# Editing a nanobody against a META domain-containing protein

The target was a META domain-containing protein from a Microthrixaceae bacterium.

Target sequence: MQSDPLDATRWALEYLTLDGVSHMVSGRRVPEIAFLDGRVSADDGVNFAEGTYELEKDSFSASVSSTTSLSYPQEALPEHDLFEHLSSAHAAVLHGDFLHLRFGEGDNELVYHYEEEGAPA

Starting nanobody, numbered sequentially rather than by an antibody scheme: QVQLQESGGGSVQAGGSLRLSCVASGSISSINKMDWYRQAPGKQRELVAGIFRNGGTIYGDFVKGRFTISRDNAKNTVYLQMDSLKPEDTAVYYCAARIREPFGGRERYWGHGTQVTVSS

Here is the predicted structure of the unmutated complex.
Amino acid sequence: MQSDPLDATRWALEYLTLDGVSHMVSGRRVPEIAFLDGRVSADDGVNFAEGTYELEKDSFSASVSSTTSLSYPQEALPEHDLFEHLSSAHAAVLHGDFLHLRFGEGDNELVYHYEEEGAPA
Amino acid sequence: QVQLQESGGGSVQAGGSLRLSCVASGSISSINKMDWYRQAPGKQRELVAGIFRNGGTIYGDFVKGRFTISRDNAKNTVYLQMDSLKPEDTAVYYCAARIREPFGGRERYWGHGTQVTVSS
Repeated sequence: MQSDPLDATRWALEYLTLDGVSHMVSGRRVPEIAFLDGRVSADDGVNFAEGTYELEKDSFSASVSSTTSLSYPQEALPEHDLFEHLSSAHAAVLHGDFLHLRFGEGDNELVYHYEEEGAPA
Repeated sequence: QVQLQESGGGSVQAGGSLRLSCVASGSISSINKMDWYRQAPGKQRELVAGIFRNGGTIYGDFVKGRFTISRDNAKNTVYLQMDSLKPEDTAVYYCAARIREPFGGRERYWGHGTQVTVSS
């Protein structure tokens, strides 16, 4: 039962746009997001969060709560506010192998690339 | 587990070209993206180009068609062809690889960097 194009998919964060300015993700751990059966799981390179999502055409919403409370490094990285951005997301646009989650007001988005699970052995 | 070695940096006059190479070795079966980043003194590290396992590419806005990323899977090597070089391109260029870890997740590994200097 696969009417949701996000269901059973996993994505890696490539960059994010904050008020029209793009920020490349360069931290050691690559943030990922995954969708399964109306549930979403994500990480911001340090902590993990889980919750629910809904997608209707391009209209997207998610409600996530952190499941870990690890300390962030002293150097702030743009992805460290990712869970807040995700919880304020209102649109999801699929464009080739990219997922754009638009959030907040203005020119803001998280841009993920599809991860090919089970690459041929 | 993965080692990245850059080569091909050097000094060149504006308008010139350089070709950077990065060879990956070690436990390389799980590489799903390779990138070039650069960092000039006093500036933030920025993405230059990336190439995904499926061959898709991404470029930083400043590239404007001047650079081309490519790979040779038989040699586990990624290249950055840099044409129409400008003094603003002066930086240390780093190779990076996105690797699937045994216990899930993806980590980014970095090479040592190679200096590119463009004289006016």

All structures and binding effects here were inferred by computation, and none was observed experimentally.

## 1. N to Y at position 54

In the starting nanobody, N54 in CDR2 formed a hydrogen bond with target D97. The tyrosine variant looked, in the prediction, like a far worse binder than the parent sequence, and was dropped. It could not be placed reliably on the target. The large ring may have been unable to reproduce the short amide's bonding geometry.

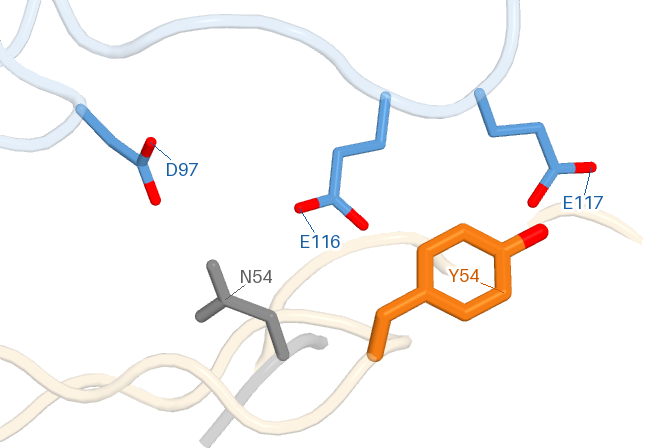
N to Y at position 54, with the old side chain in gray, the new one in orange and target D97, E116 and E117 in blue. Throughout, dashed lines are the polar contacts of just the one model drawn; the text follows the consensus of the predictions, so the two can differ.

## 2. G to Q at position 104

Binder G104 in CDR3 had no persistent contact with the target. With glutamine there, predicted binding was worse, so glycine stayed. No dependable bound structure emerged. Glycine allows backbone angles that other residues find costly, so the loop may have needed it for its shape.

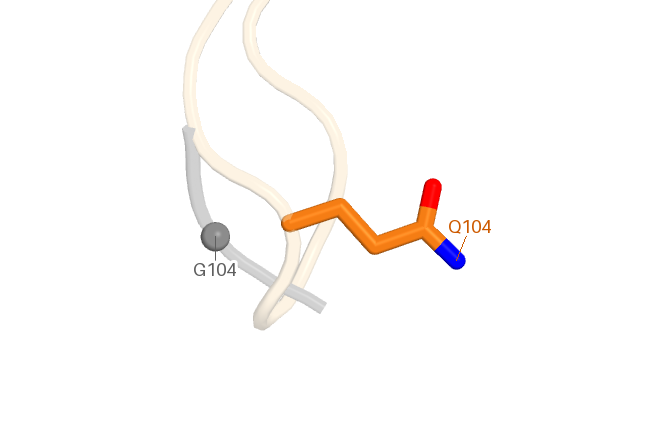
G to Q at position 104, with no target residue near enough to draw.

## 3. F to R at position 52

The ring of binder F52 in CDR2 rested against target E14, F98 and H113. What arginine did, basically, was reduce predicted binding sharply, and the edit was discarded. The model found no convincing arrangement for this complex. A possible charge pairing with target E14 apparently could not make up for losing a flat, hydrophobic ring.

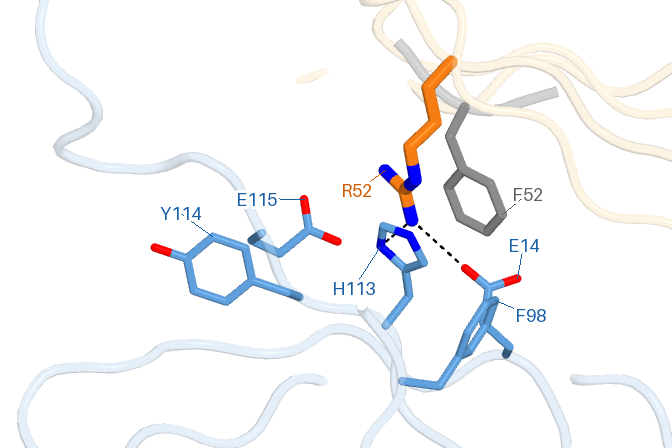
F to R at position 52, shown with target E14, F98, H113, Y114 and E115.

## 4. R to V at position 53

Binder R53 in CDR2 only grazed target A119. Versus the parent sequence, the valine variant was predicted to be the weaker binder, so arginine was retained. Its position on the target was uncertain, and so faint an original contact did not explain the loss. Removing a positive charge near the target's acidic C-terminal stretch may have contributed.

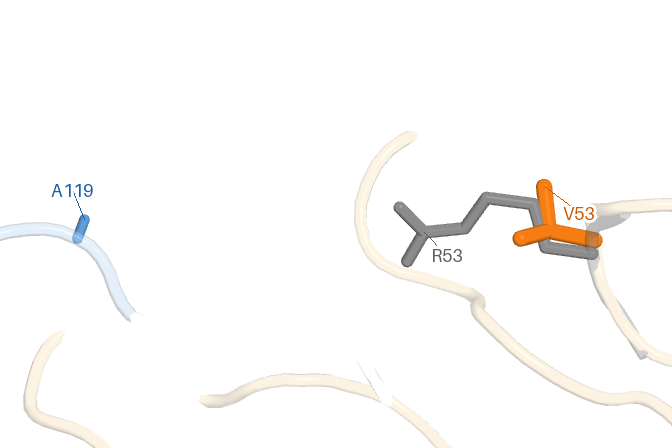
R to V at position 53, shown with target A119.

## 5. E to I at position 107

Binder E107 in CDR3 lay against target R28 and formed a salt bridge with it. Isoleucine was a loss for modelled binding and was not kept. It made contact with target R28 and R29, but the salt bridge was gone, as was the packing of binder R106 against target E115. Nonpolar contact was probably a poor substitute for a negative charge beside these arginines.

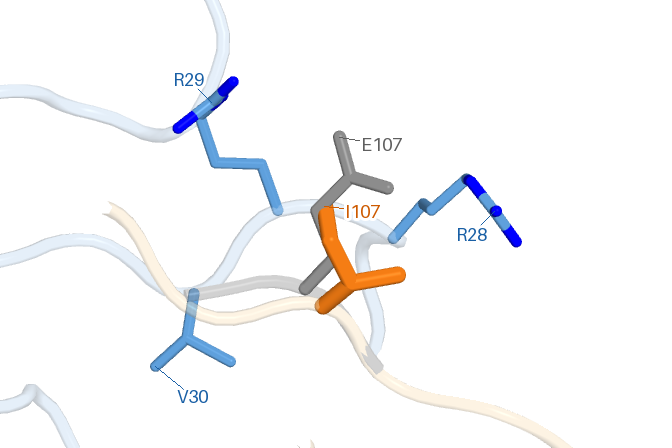
E to I at position 107, shown with target R28, R29 and V30.

## 6. R to Y at position 108

Binder R108 in CDR3 hydrogen-bonded to the backbone of target V25, S26 and G27 and leaned against S26 and V30. Its own backbone also paired with that of target R28. Given tyrosine instead, the nanobody was expected to bind far less readily, and the parent sequence stood. No trustworthy complex was obtained. Arginine can donate hydrogen bonds to several carbonyls at once, which a rigid ring with one hydroxyl probably could not imitate.

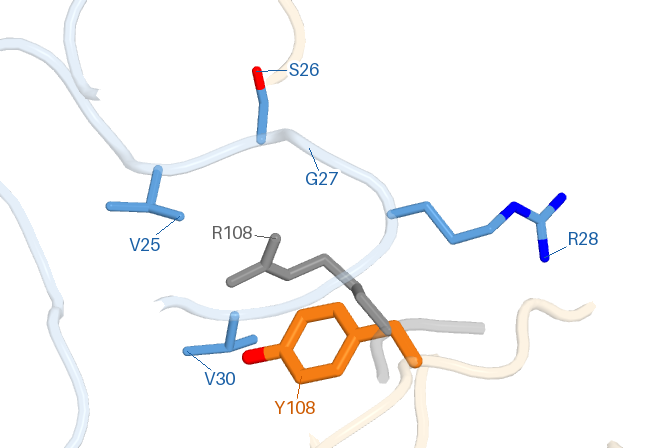
R to Y at position 108, shown with target V25, S26, G27, R28 and V30.

## 7. N to S at position 32

Binder N32 in CDR1 made only glancing contact with target E115. The serine variant looked like a better binder in the model and became the new parent sequence. Serine also just brushed E115, while binder framework residue Y37 lost its hydrogen bond to the backbone of target V25. These contacts did not explain the gain, though a smaller polar side chain may have fitted more easily.

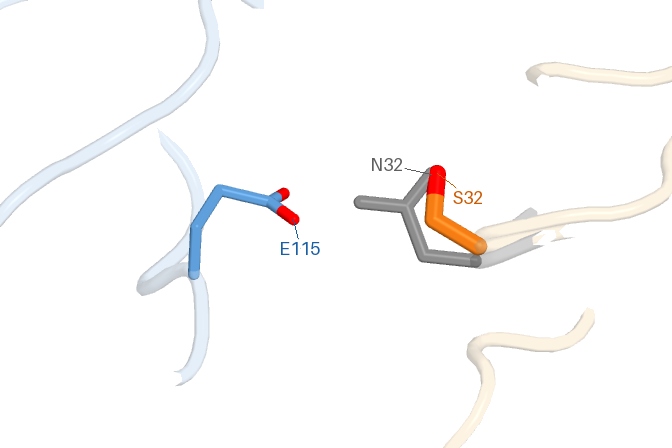
N to S at position 32, shown with target E115.

## 8. G to E at position 104

In the parent sequence, now carrying S32, G104 still had no lasting target contact. Under the glutamate edit, computed binding was far worse, and glycine was kept. The new side chain only skimmed target R29, and binder E107 lost its packing against target R28. Binder R100 gained a salt bridge with target E32 but also came near the like-charged target R10. Since glutamine had also hurt, the likeliest shared cause was a loop disturbed by losing its glycine.

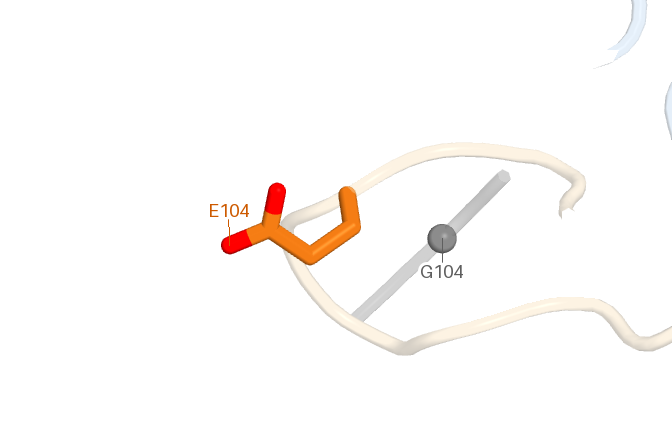
G to E at position 104, with the old binder laid onto the new pose and no target residue near enough to draw.

## 9. F to M at position 52

This edit replaced binder F52, which sat against target E14, F98 and H113, with a flexible hydrophobic residue. Basically, it cut predicted binding by a large margin, and it was set aside. The variant had no well-defined binding mode. Because methionine is uncharged, the result suggested that arginine's charge had not been the whole problem, and that the ring itself mattered.

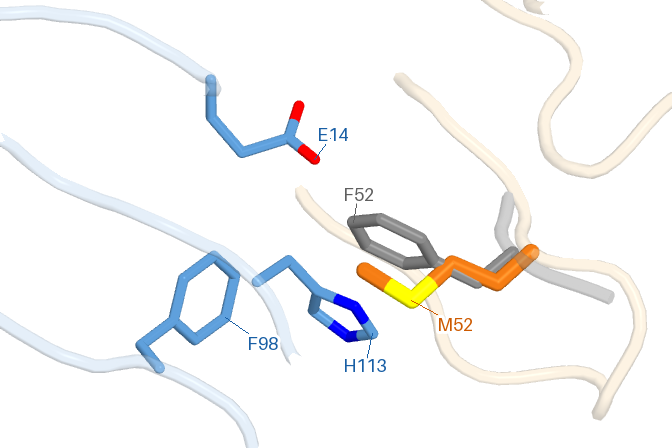
F to M at position 52, with the variant laid onto the earlier design's pose beside target E14, F98 and H113.

## 10. P to M at position 102

Binder P102 in CDR3 did not consistently touch the target. Compared with the parent sequence, the methionine variant was computed to bind more weakly, so proline remained. Methionine found no regular partner either, leaving the loss unexplained by contacts. Proline restricts the backbone and may have helped hold CDR3 in a useful shape.

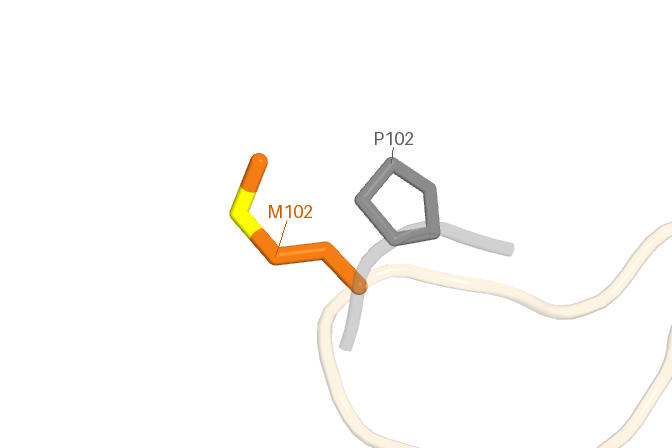
P to M at position 102, with no target residue near enough to draw.

## 11. S to Y at position 32

Binder S32 in CDR1 was just within reach of target E115. Tyrosine was a large loss for predicted binding, and serine was carried forward. The variant's placement was too uncertain to read contacts from. With serine ahead of asparagine and tyrosine far behind serine, limited room was a plausible explanation.

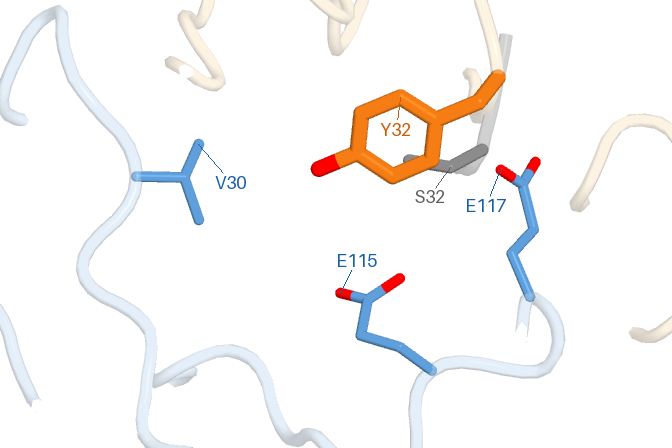
S to Y at position 32, shown with target V30, E115 and E117.

## 12. Y to S at position 109

In the parent sequence, Y109 in CDR3 lay alongside target R28 and hydrogen-bonded to it. With serine, the nanobody was predicted to bind less readily, and the edit was dropped. Serine kept no stable target contact, and binder R106 lost its packing against target E115. Although serine also has a hydroxyl, it was probably too short to reach R28, and it offered no ring for that arginine to rest on.

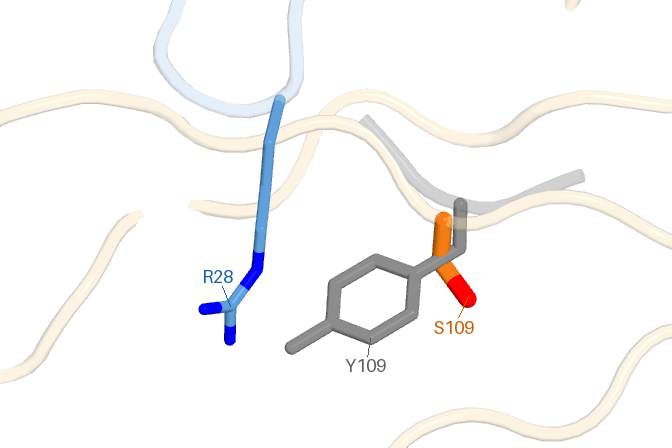
Y to S at position 109, shown with target R28.

## 13. F to L at position 52

Here a branched hydrophobic residue replaced binder F52 and its contacts with target E14, F98 and H113. In the model, the leucine variant looked like a much worse binder than the parent sequence, which was left unchanged. It yielded no reliable bound geometry. Taken with arginine and methionine, this suggested that the patch favored a flat aromatic surface, and that hydrophobicity alone was insufficient.

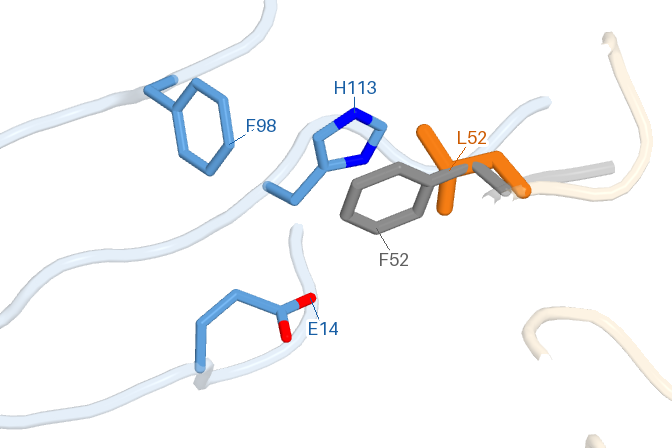
F to L at position 52, with the variant laid onto the earlier design's pose beside target E14, F98 and H113.

## 14. R to K at position 108

In the current parent sequence, R108 hydrogen-bonded to the backbone of target V25 and G27, touched S26 and paired backbone to backbone with R28. Under the lysine edit, predicted binding was worse, so arginine stayed. Lysine preserved the V25 and R28 bonds and added a backbone hydrogen bond to R28, but lost the G27 bond and the S26 contact. It cost less than tyrosine had, probably because a flexible, positive donor could do part of the job of arginine's broader guanidinium group.

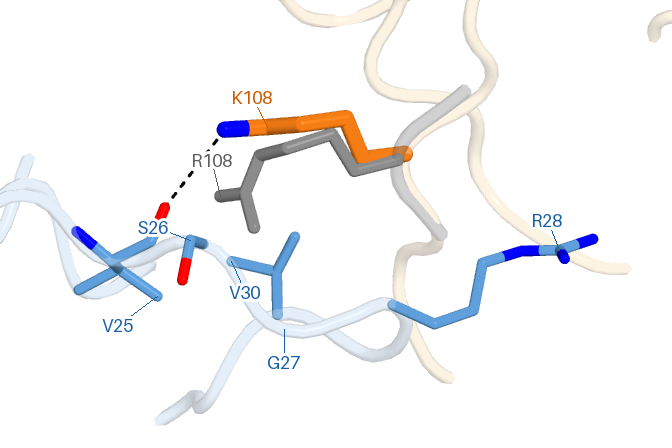
R to K at position 108, shown with target V25, S26, G27, R28 and V30.

## 15. R to L at position 106

Binder R106 in CDR3 formed salt bridges with target E32 and E115, rested against V30 and E115, and shared a backbone hydrogen bond with V30. What leucine did was boost predicted binding greatly, and this variant became the parent sequence.

Leucine kept the backbone bond and nestled against target V30, E32 and E115. Binder S32 gained a hydrogen bond to target E115, and binder R100 gained a salt bridge with target E32 while approaching the like-charged target R10. Leucine may have fitted this surface better while other arginines handled the charge pairing. The R100 changes alone were unlikely to explain the gain, since they had also appeared with glutamate at position 104.

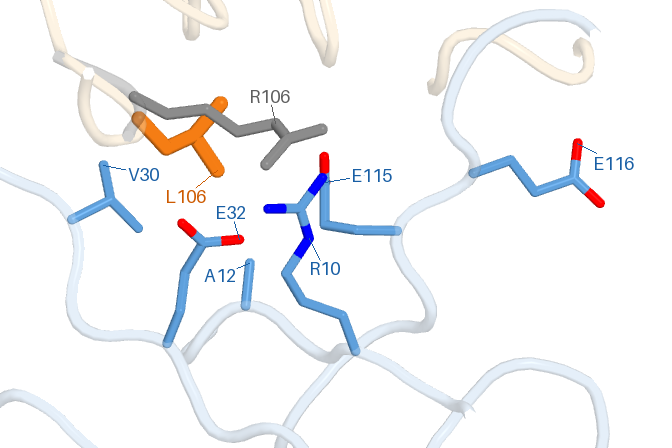
R to L at position 106, shown with target R10, A12, V30, E32, E115 and E116.

## The final design and what the target favored

The best design combined N to S at position 32 with R to L at position 106. It was predicted to bind far better than the starting nanobody, and its interface was modelled with confidence.

Final sequence: QVQLQESGGGSVQAGGSLRLSCVASGSISSISKMDWYRQAPGKQRELVAGIFRNGGTIYGDFVKGRFTISRDNAKNTVYLQMDSLKPEDTAVYYCAARIREPFGGLERYWGHGTQVTVSS

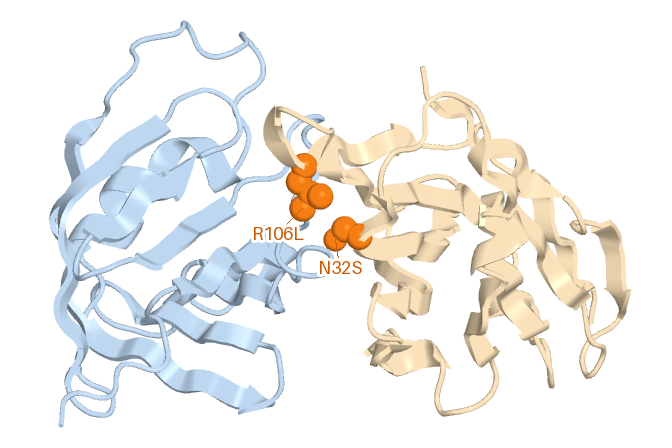
The whole final complex, with the target in pale blue, the binder in pale orange and the side chains that differ from the start as orange spheres.

The predictions favored a binder anchored by the aromatic F52 against target E14, F98 and H113, and by R108 bonding to the backbone of the target's V25 to R28 loop. Beside target R28, they favored an acidic residue at binder position 107 and tyrosine at 109. Position 106 did better with leucine against target V30, E32 and E115, while binder K33, R98 and R100, none of them edited, paired with target glutamates. Small polar residues suited position 32, by target E115, and position 54, by target D97.

The predictions argued against bulky rings at binder positions 32, 54 and 108, against nonaromatic replacements for F52, and even against lysine for R108. They also favored keeping R53, P102 and G104, whose replacement weakened modelled binding although they had little or no target contact when edited.